# Fitting a nanobody to an archaeal DUF4443 protein

The starting design is a 116-residue nanobody that rests all three of its binding loops on a DUF4443 domain-containing protein from a Candidatus Bathyarchaeota archaeon. Every structure and binding effect described here is predicted by computer, not measured in a laboratory.

Target sequence: MDPLSILKEIAGKVAPGRHPAYTEAHALMLLETIGSGIRIGRQQLSRELELGEGTIRTLVRRMKAIGLVETSRAGMSLTGDGMTFLETLGDLTWGCDLTAIPITVGSLNHAVLVRGAAPKVKCGLEQRDIAIIAGASGATTLVLDDQGLRMPGMETPIVESVHSLIIGKLGPRPGDVIIIGSSDDQILAEIAAKSAALKLLGN

Starting binder: QVQLVESGGGLVRTGGSLRLSCAASGSIFRPYLMKWYRQAPGLQREWIATINKFGDTFYASSVEGRFTGSRENEETVYLYLNNLEPEDTAVYYCEVEFAFGRRSYWGQGTQVTVSS

Backbone model:
């Protein structure tokens, strides 16, 4: 089962008649946090991801059921399958927090690289819409080609200082896409960027 | 417990060369980005090089052509410093990022001093 299908299985099960309080990006961030090598309890995960402890319990139960996570008195950790899941997805996408820069739409930012995704990007509105639905301020989409980073549909590459920052932070190659989620809440910026990236990977 | 060890700094004359190394250990994941920064006294930390998990290298314009990065293996990178000038005097830091950008780690730094 591919990584995107796994995330959909973990996140997609909600009680009948209820709108989900969490997304595939939340499930991913939970796995990443568990896999950081720091043993973490549900209370700390709840605070760090801004999710209820009941939601954390549900996601962890699903992750255990498909063999990605194990628990002990010392806390939670990834299984070998959980590590393979993150490494497989990490060959396709990775990210970092960014400081505020002139091209973003908020004070707090998270950038995600999506490898080879330039042909899947049209005008960037899909990424912006996904970010707004996630509760963020928006998203900025950049495509890298041989002439530099640019917003979709613009002929002029972005300014050199921003180009250099993104190159240094993420190491993109021509054909890659950068999605920058922006918000007044760092977790929402990350959720926005990762949600847009996961959708783009699945297109 | 991720541990980063930078080494290879020292005192060298103008025009000289050094090889810096950075080794990351203690994580169950392979690092995706290993980066070099430097900080001269009284200045802000400056990005100088990035090496990704695939071995691609990226450089700040201030060092391009003189510095060369390479990946020895999944956990260790080198930075070759050539044609050093007194302006290259700084503490050189390694930063390691794992996939998805949720955690990054910094070493304690290695001093490079270039004398006239």
């Amino acid at each position: 089962m591919d990584p995107l299908s796994i995330l959909k299985e973990i996140a997609g099960k909600v009680a009948p008649g209820r709108h989900p309080a969490y997304t595939e990006a939340h499930a991913l961030m939970l796995l990443e946090t568990i896999g950081s090598g720091i043993r973490i309890g549900r209370q700390q995960l709840s605070r760090e991801l801004e999710l209820g402890e009941g939601t954390i319990r549900t996601l962890v139960r699903r992750m255990k059921a498909i063999g990605l996570v194990e628990t002990s008195r010392a806390g939670m950790s990834l299984t070998g399958d959980g590590m393979t899941f993150l490494e497989t997805l990490g060959d396709l996408t990775w990210g970092c927090d960014l400081t505020a820069i002139p091209i973003t739409v908020g004070s707090l930012n998270h950038a995600v690289l999506v490898r080879g995704a330039a042909p899947k990007v049209k005008c960037g509105l899909e990424q912006r819409d996904i970010a707004i639905i996630a509760g963020a301020s928006g998203a900025t989409t950049l495509v890298l080609d041989d002439q530099g980073l640019r917003m979709p549909g613009m002929e002029t590459p972005i300014v050199e200082s921003v180009h250099s920052l993104i190159i240094g932070k993420l190491g993109p190659r021509p054909g890659d896409v950068i999605i920058i989620g922006s918000s007044d809440d760092q977790i929402l910026a990350e959720i926005a960027a990762k949600s847009a990236a996961l959708k783009l990977l699945g297109n | 417990q991720v541990q980063l060890v930078e080494s290879g700094g020292g005192l060298v004359r103008t025009g000289g060369s050094l090889r810096l190394s950075c080794a990351a250990s203690g994580s169950i994941f392979r690092p995706y980005l290993m980066k070099w920064y430097r900080q001269a006294p009284g200045l802000q930390r400056e990005w100088i090089a990035t090496i990704n998990k695939f071995g691609d290298t990226f450089y700040a314009s201030s060092v391009e052509g003189r510095f060369t990065g390479s990946r020895e293996n999944e956990e260790t990178v080198y930075l070759y410093l050539n044609n050093l000038e007194p302006e290259d005097t700084a503490v050189y830091y390694c930063e390691v990022e794992f996939a998805f950008g949720r955690r990054s780690y910094w070493g304690q730094g290695t001093q490079v001093t270039v004398s006239s």

Numbering runs sequentially along each chain, without an antibody scheme. The binder's first loop, CDR1, lies against the target helix bearing M83, L86 and E87. CDR2 covers the target's I167 to R173 stretch, while CDR3 reaches the target's acidic E32, E48 and E190.

## Trial 1: F54->Y and F100->H

Does the binder become less sticky with F54->Y and F100->H?

Prediction: No, it is about as sticky as the start.

In CDR2, position 54 moves from target W94 and R115 to R173. In CDR3, histidine adds hydrogen bonds to target E32 and the T93 backbone, but binder D56 and F58 lose some packing. Gains and losses may cancel, and the start remains the running best.

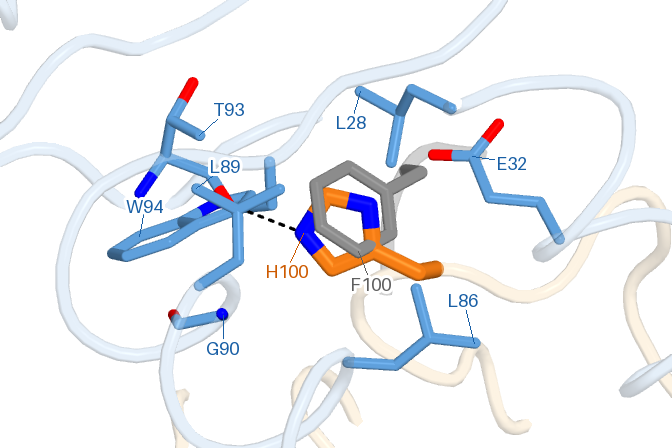
F100->H near target E32, L86 and T93, with the old side chain gray, the new one orange and target residues blue. These views use one predicted model apiece and draw its polar contacts as dashes; the text counts only contacts that most of the models share.

## Trial 2: D56->N

Would I regret ordering D56->N?

Prediction: Not really; binding is essentially unchanged.

Neutral asparagine gives up this CDR2 residue's salt bridge to target R173 but still rests against it, suggesting that the charge pairing contributes little. The running best keeps aspartate.

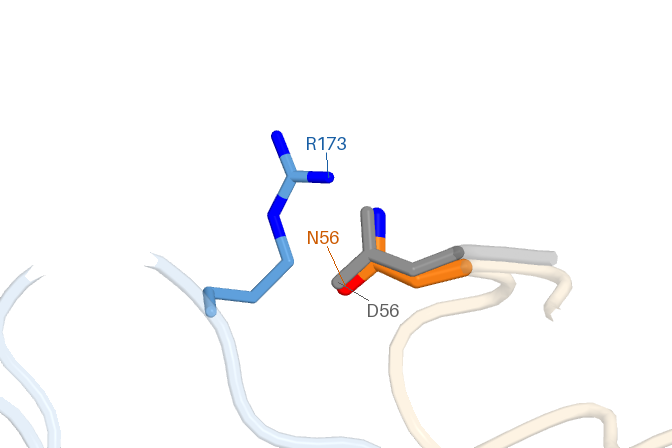
D56->N beside target R173.

## Trial 3: A99->G

Is complex formation favoured or disfavoured by A99->G?

Prediction: Neither; it stays about the same.

This CDR3 alanine only grazes target G90 and W94, and glycine similarly skims W94 and G95. The methyl group apparently does little here. Alanine stays.

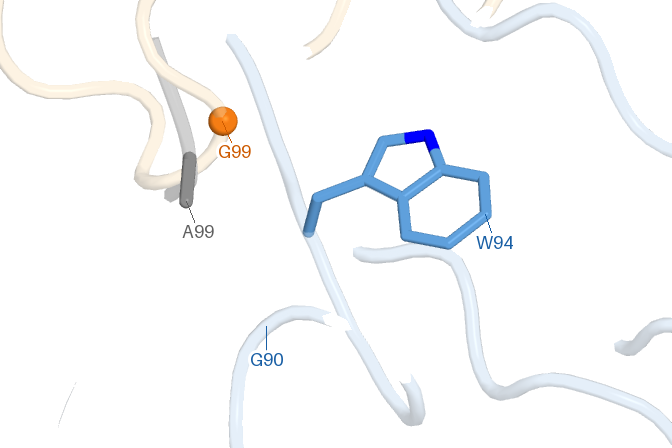
A99->G near target G90 and W94.

## Trial 4: L33->F and R102->M

With L33->F and R102->M, does the binder grip less firmly?

Prediction: Yes, its grip weakens.

Phenylalanine in CDR1 keeps target L170 and adds W94. Methionine in CDR3, however, finds no stable partner, where arginine hydrogen-bonds to target T33 and forms a salt bridge with E190. Losing those polar links is a plausible cause, though either substitution could contribute. Neither is kept.

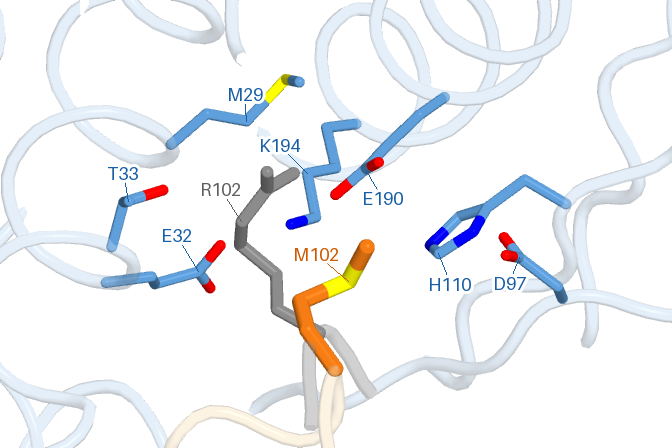
R102->M with target E32, T33 and E190.

## Trial 5: L33->V and R102->V

Is L33->V with R102->V an order I would regret?

Prediction: Probably; binding gets much worse.

Short, branched valine seems to lack reach at both sites. Position 33 now only brushes target L170, and position 102 loses its bonds to target T33 and E190. The pair is dropped.

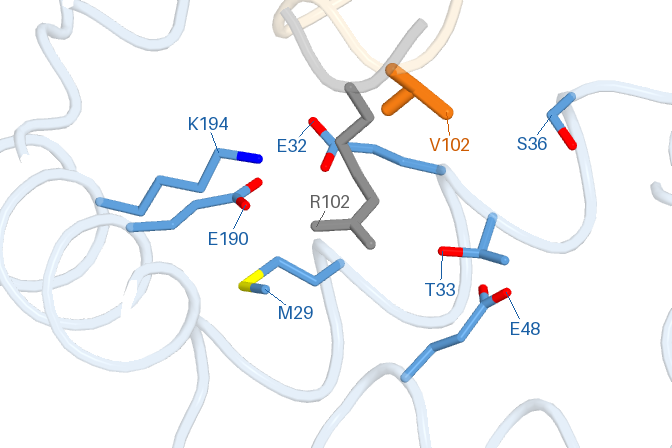
R102->V with target E32, T33 and E190.

## Trial 6: F100->L

Does F100->L favour or disfavour the complex?

Prediction: It favours the complex.

Phenylalanine lies against target E32, L86 and G90. Leucine touches target E32 and L89, and its backbone hydrogen-bonds to that of G95, in a target strand. A smaller hydrophobic side chain may let CDR3 settle closer. This becomes the running best.

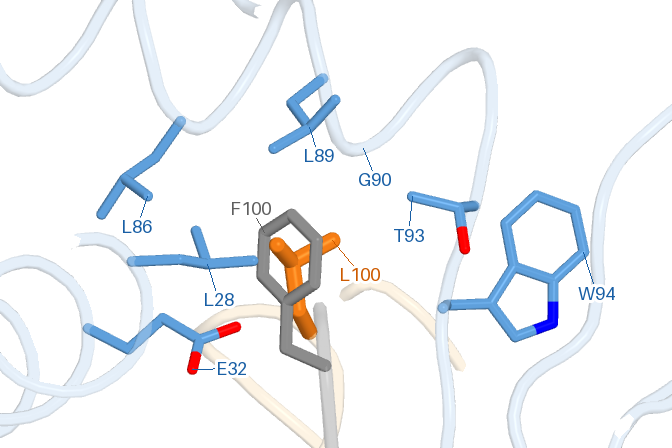
F100->L among target E32, L86, L89 and G90.

## Trial 7: G101->M

Does G101->M make the binder less sticky?

Prediction: Yes, less sticky.

This CDR3 glycine lightly touches target G95, C96 and H110. Methionine instead meets target S36, and binder L100 loses its backbone bond to target G95. The added bulk probably displaces the loop, and glycine is retained.

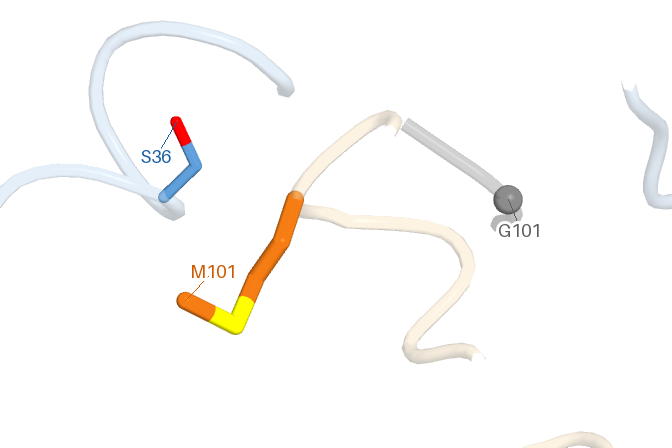
G101->M near target S36, with the old binder overlaid on the new pose.

## Trial 8: I28->V

Would I be sorry to have ordered I28->V?

Prediction: Not really; binding holds about level.

Shortening this CDR1 side chain removes its contact with target M83, which therefore seems dispensable. The running best is unchanged.

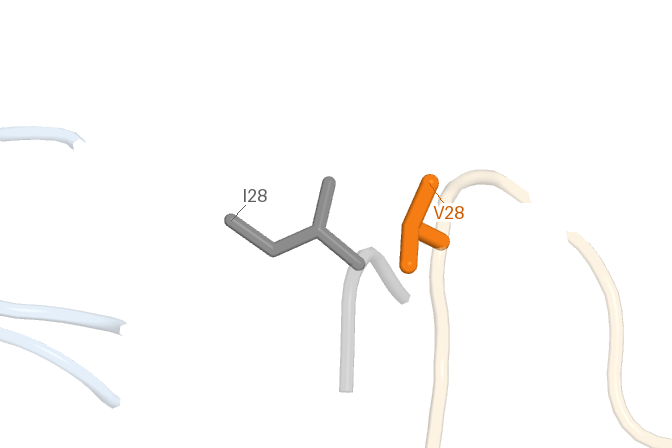
I28->V, with the old binder overlaid on the new pose and no target residue close enough to draw.

## Trial 9: F54->Y and A99->I

Is association helped or hindered by F54->Y with A99->I?

Prediction: Helped.

Tyrosine leaves target W94, hydrogen-bonds to R115 and leans on R173. Position 99 trades target E32 for hydrophobic L86 and gains a backbone bond to G95. Binder Y37, E97 and F98 also gain contacts. F54->Y brings no net gain in trial 1, which hints at isoleucine, but neither substitution is tested alone. Both enter the running best.

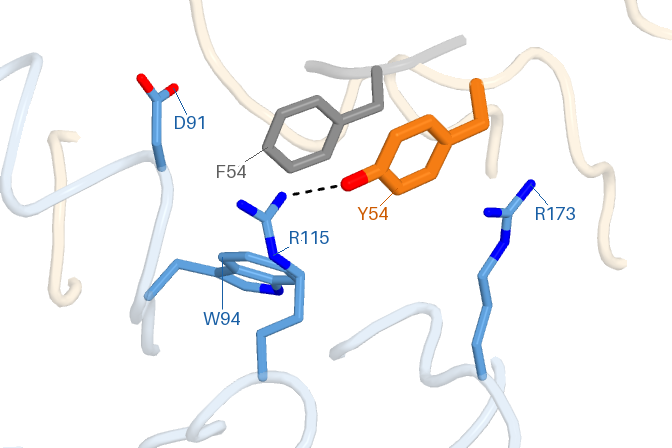
F54->Y with target W94, R115 and R173.

## Trial 10: I99->L

Does I99->L loosen the binder's hold?

Prediction: No, the hold is comparable.

Leucine preserves both the packing against target L86 and the backbone bond to G95, so the exact branching appears unimportant. Isoleucine stays.

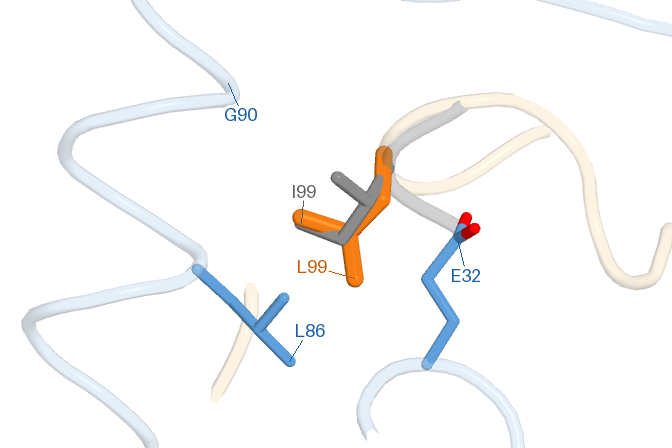
I99->L near target E32, L86 and G90.

## Trial 11: L33->R and L100->A

Would I regret choosing L33->R with L100->A?

Prediction: Probably; binding is far weaker.

In the running best, binder L100 nestles among target L28, L89, T93, W94, V112 and K194. Alanine touches only target E32, presumably leaving that largely hydrophobic pocket unfilled. Arginine at 33 exchanges packing on target L170 for hydrogen bonds to the G95 and K169 backbones. Either change could hurt, and both are discarded.

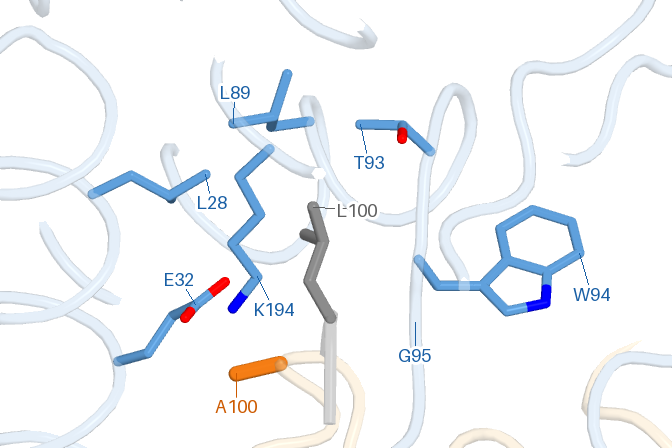
L100->A among target L28, E32, L89 and W94.

## Trial 12: I99->N and R103->S

Do I99->N and R103->S favour or disfavour complex formation?

Prediction: They strongly disfavour it.

Polar asparagine shifts to target E32, losing the L86 contact and the G95 backbone bond. Farther along CDR3, serine cannot replace arginine's salt bridge to target E48. Binder E97 and F98 lose packing too, suggesting a wider disturbance of the loop. Neither substitution is kept.

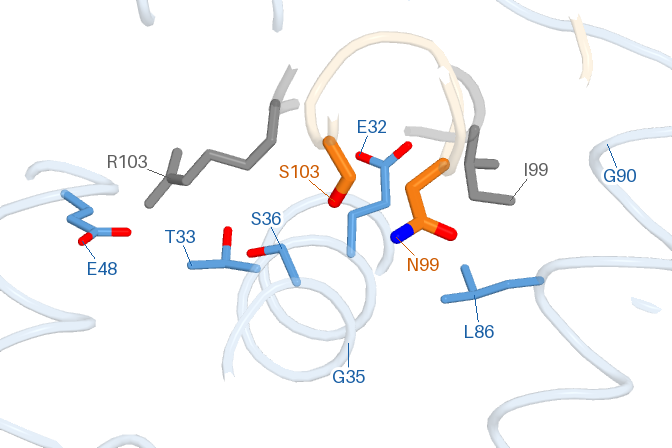
I99->N and R103->S with target E32, S36, E48 and L86.

## Trial 13: E97->N and R103->L

Is the binder less sticky with E97->N and R103->L?

Prediction: No, about equally sticky.

Position 97 in CDR3 lets go of target C96. Leucine at 103 keeps target S36 but loses I38 and the E48 salt bridge. That bridge thus seems nonessential, although new contacts from binder R30, K53 and D56 may compensate. The running best stands.

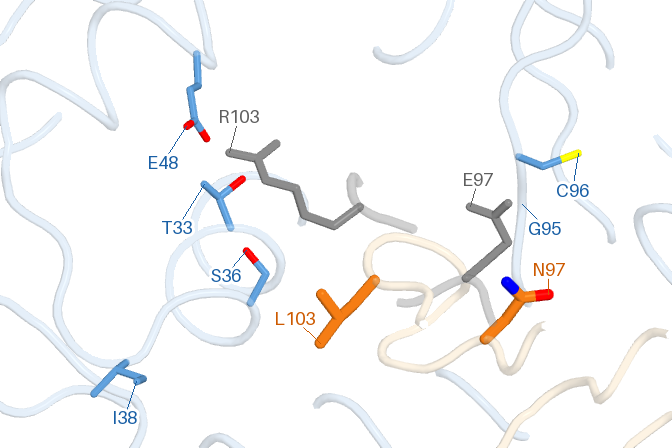
R103->L and E97->N with target S36, I38, E48 and C96.

## Trial 14: Y32->I and R102->Y

Would ordering Y32->I with R102->Y be cause for regret?

Prediction: Probably; binding falls sharply.

In CDR1, isoleucine reaches target W94, where tyrosine has no lasting contact. Tyrosine at 102 keeps the hydrogen bond to target T33 but loses M29 and the E190 salt bridge. Positive charge may matter there, though the paired substitution prevents a firm conclusion. Both are set aside.

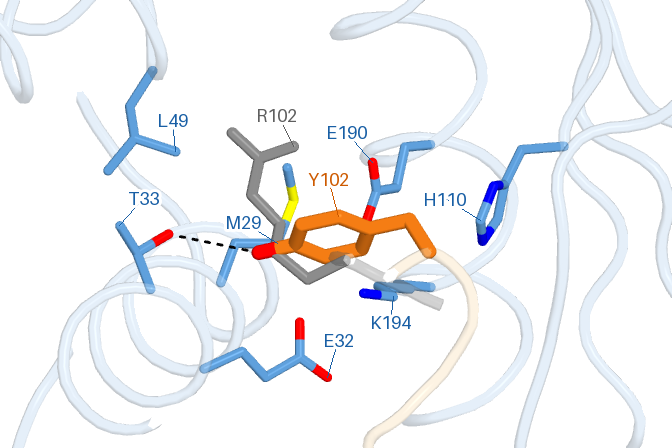
R102->Y with target M29, E32, T33 and E190.

## Trial 15: Y32->R

Is the complex favoured or disfavoured by Y32->R?

Prediction: Favoured.

Replacing the unengaged tyrosine, arginine forms salt bridges with target E87 and D91, hydrogen-bonds to the E87 and G90 backbones, and lies against G90 and W94. Its length and positive charge appear well suited to this acidic helix face. It joins the running best.

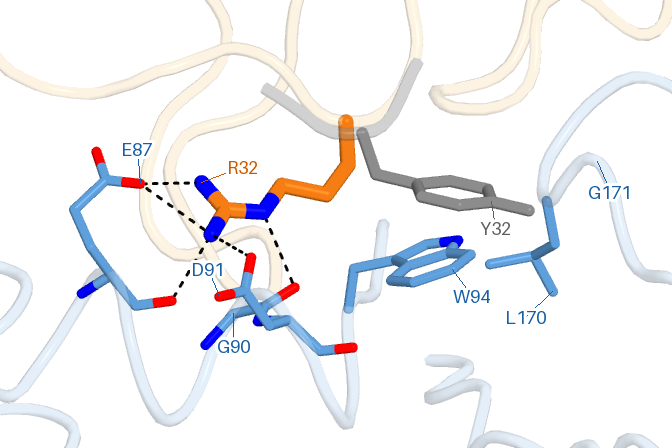
Y32->R with target E87, G90, D91 and W94.

## Trial 16: D56->Y and R103->K

Do D56->Y and R103->K reduce the binder's stickiness?

Prediction: Yes, they reduce it.

Tyrosine loses the salt bridge to target R173, while lysine retains the one to E48 but loses I38. Since trials 2 and 13 tolerate such losses, tyrosine's bulk may be unsettling CDR2, where binder N52 and K53 also lose contacts. The cause is not isolated, and neither is adopted.

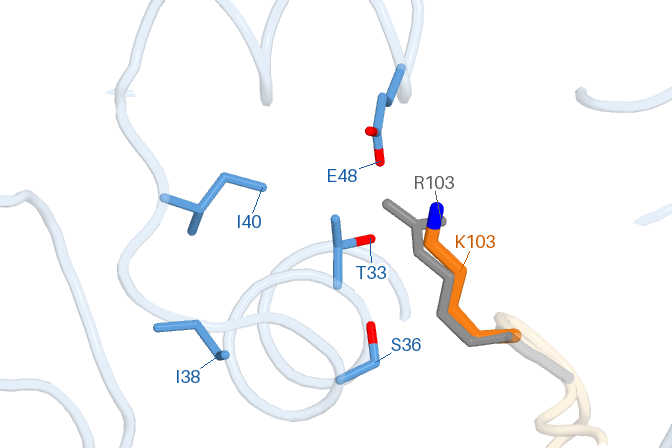
R103->K near target S36, I38 and E48.

## Trial 17: R32->Y and R103->S

Might I regret ordering R32->Y with R103->S?

Prediction: Probably; binding gets worse.

Tyrosine still touches target G90 but forfeits the E87 and D91 salt bridges. Serine hydrogen-bonds to target S36 while losing I38 and E48. Undoing trial 15 could explain the decline, so serine's share is unclear. Both arginines stay.

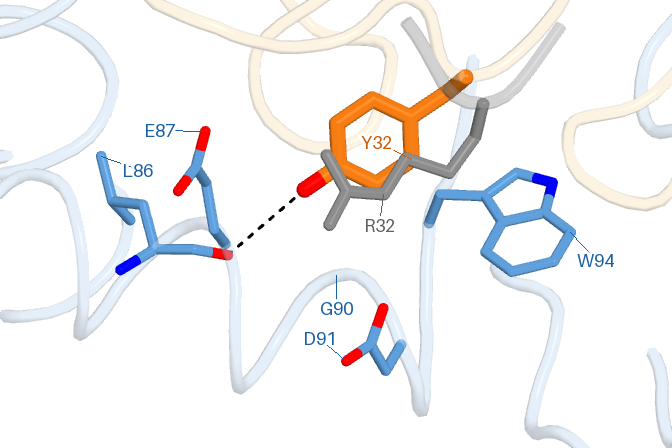
R32->Y with target E87, G90 and D91.

## Trial 18: L33->S

Does L33->S help or hinder complex formation?

Prediction: It hinders it.

Leucine sits against target W94 and L170, whereas small, polar serine holds neither. Neighbouring binder R32 also loses its bonds to target E87, so leucine may both cover a hydrophobic patch and steady CDR1. It is retained.

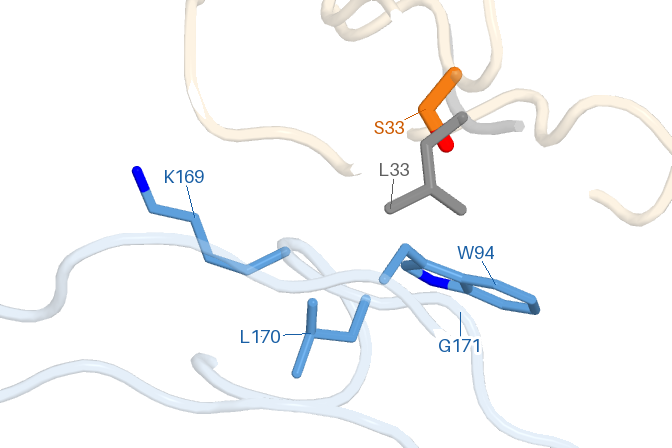
L33->S near target W94 and L170.

## What this target wants from a binder

The overall best design carries Y32->R, F54->Y, A99->I and F100->L. It is predicted to bind far better than the start, with a confidently modelled interface.

Final binder: QVQLVESGGGLVRTGGSLRLSCAASGSIFRPRLMKWYRQAPGLQREWIATINKYGDTFYASSVEGRFTGSRENEETVYLYLNNLEPEDTAVYYCEVEFILGRRSYWGQGTQVTVSS

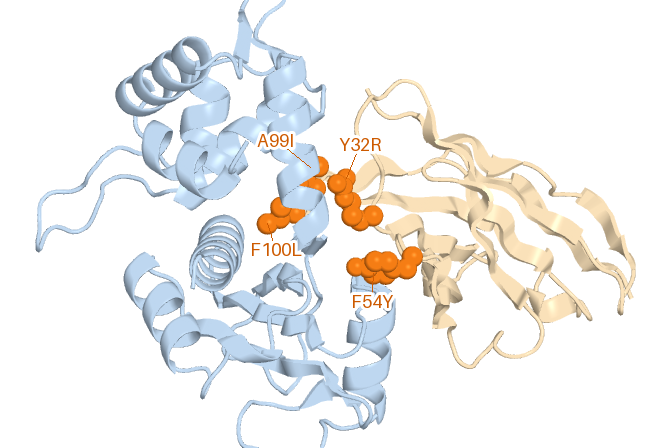
The whole final complex, with the target pale blue, the binder pale orange and side chains that differ from the start as orange spheres.

The predictions favour a hydrophobic CDR3 segment whose backbone pairs with target G95. That means isoleucine or leucine at binder position 99 against target L86, leucine at 100 in the pocket by target L89, and glycine at 101. In CDR1, they favour leucine at 33 over target W94 and L170.

Around this core, they favour arginine at binder position 32, facing target E87 and D91. Arginine at 102, facing target E190, and tyrosine at 54, beside target R115, also fit, though the evidence comes only from paired substitutions. Binder positions 28, 56, 97 and 103 tolerate some change.

The clearest things to avoid in the binder are serine at 33 and methionine's bulk at 101. Paired trials also caution against a polar residue at 99, a tiny one at 100 and an uncharged one at 102.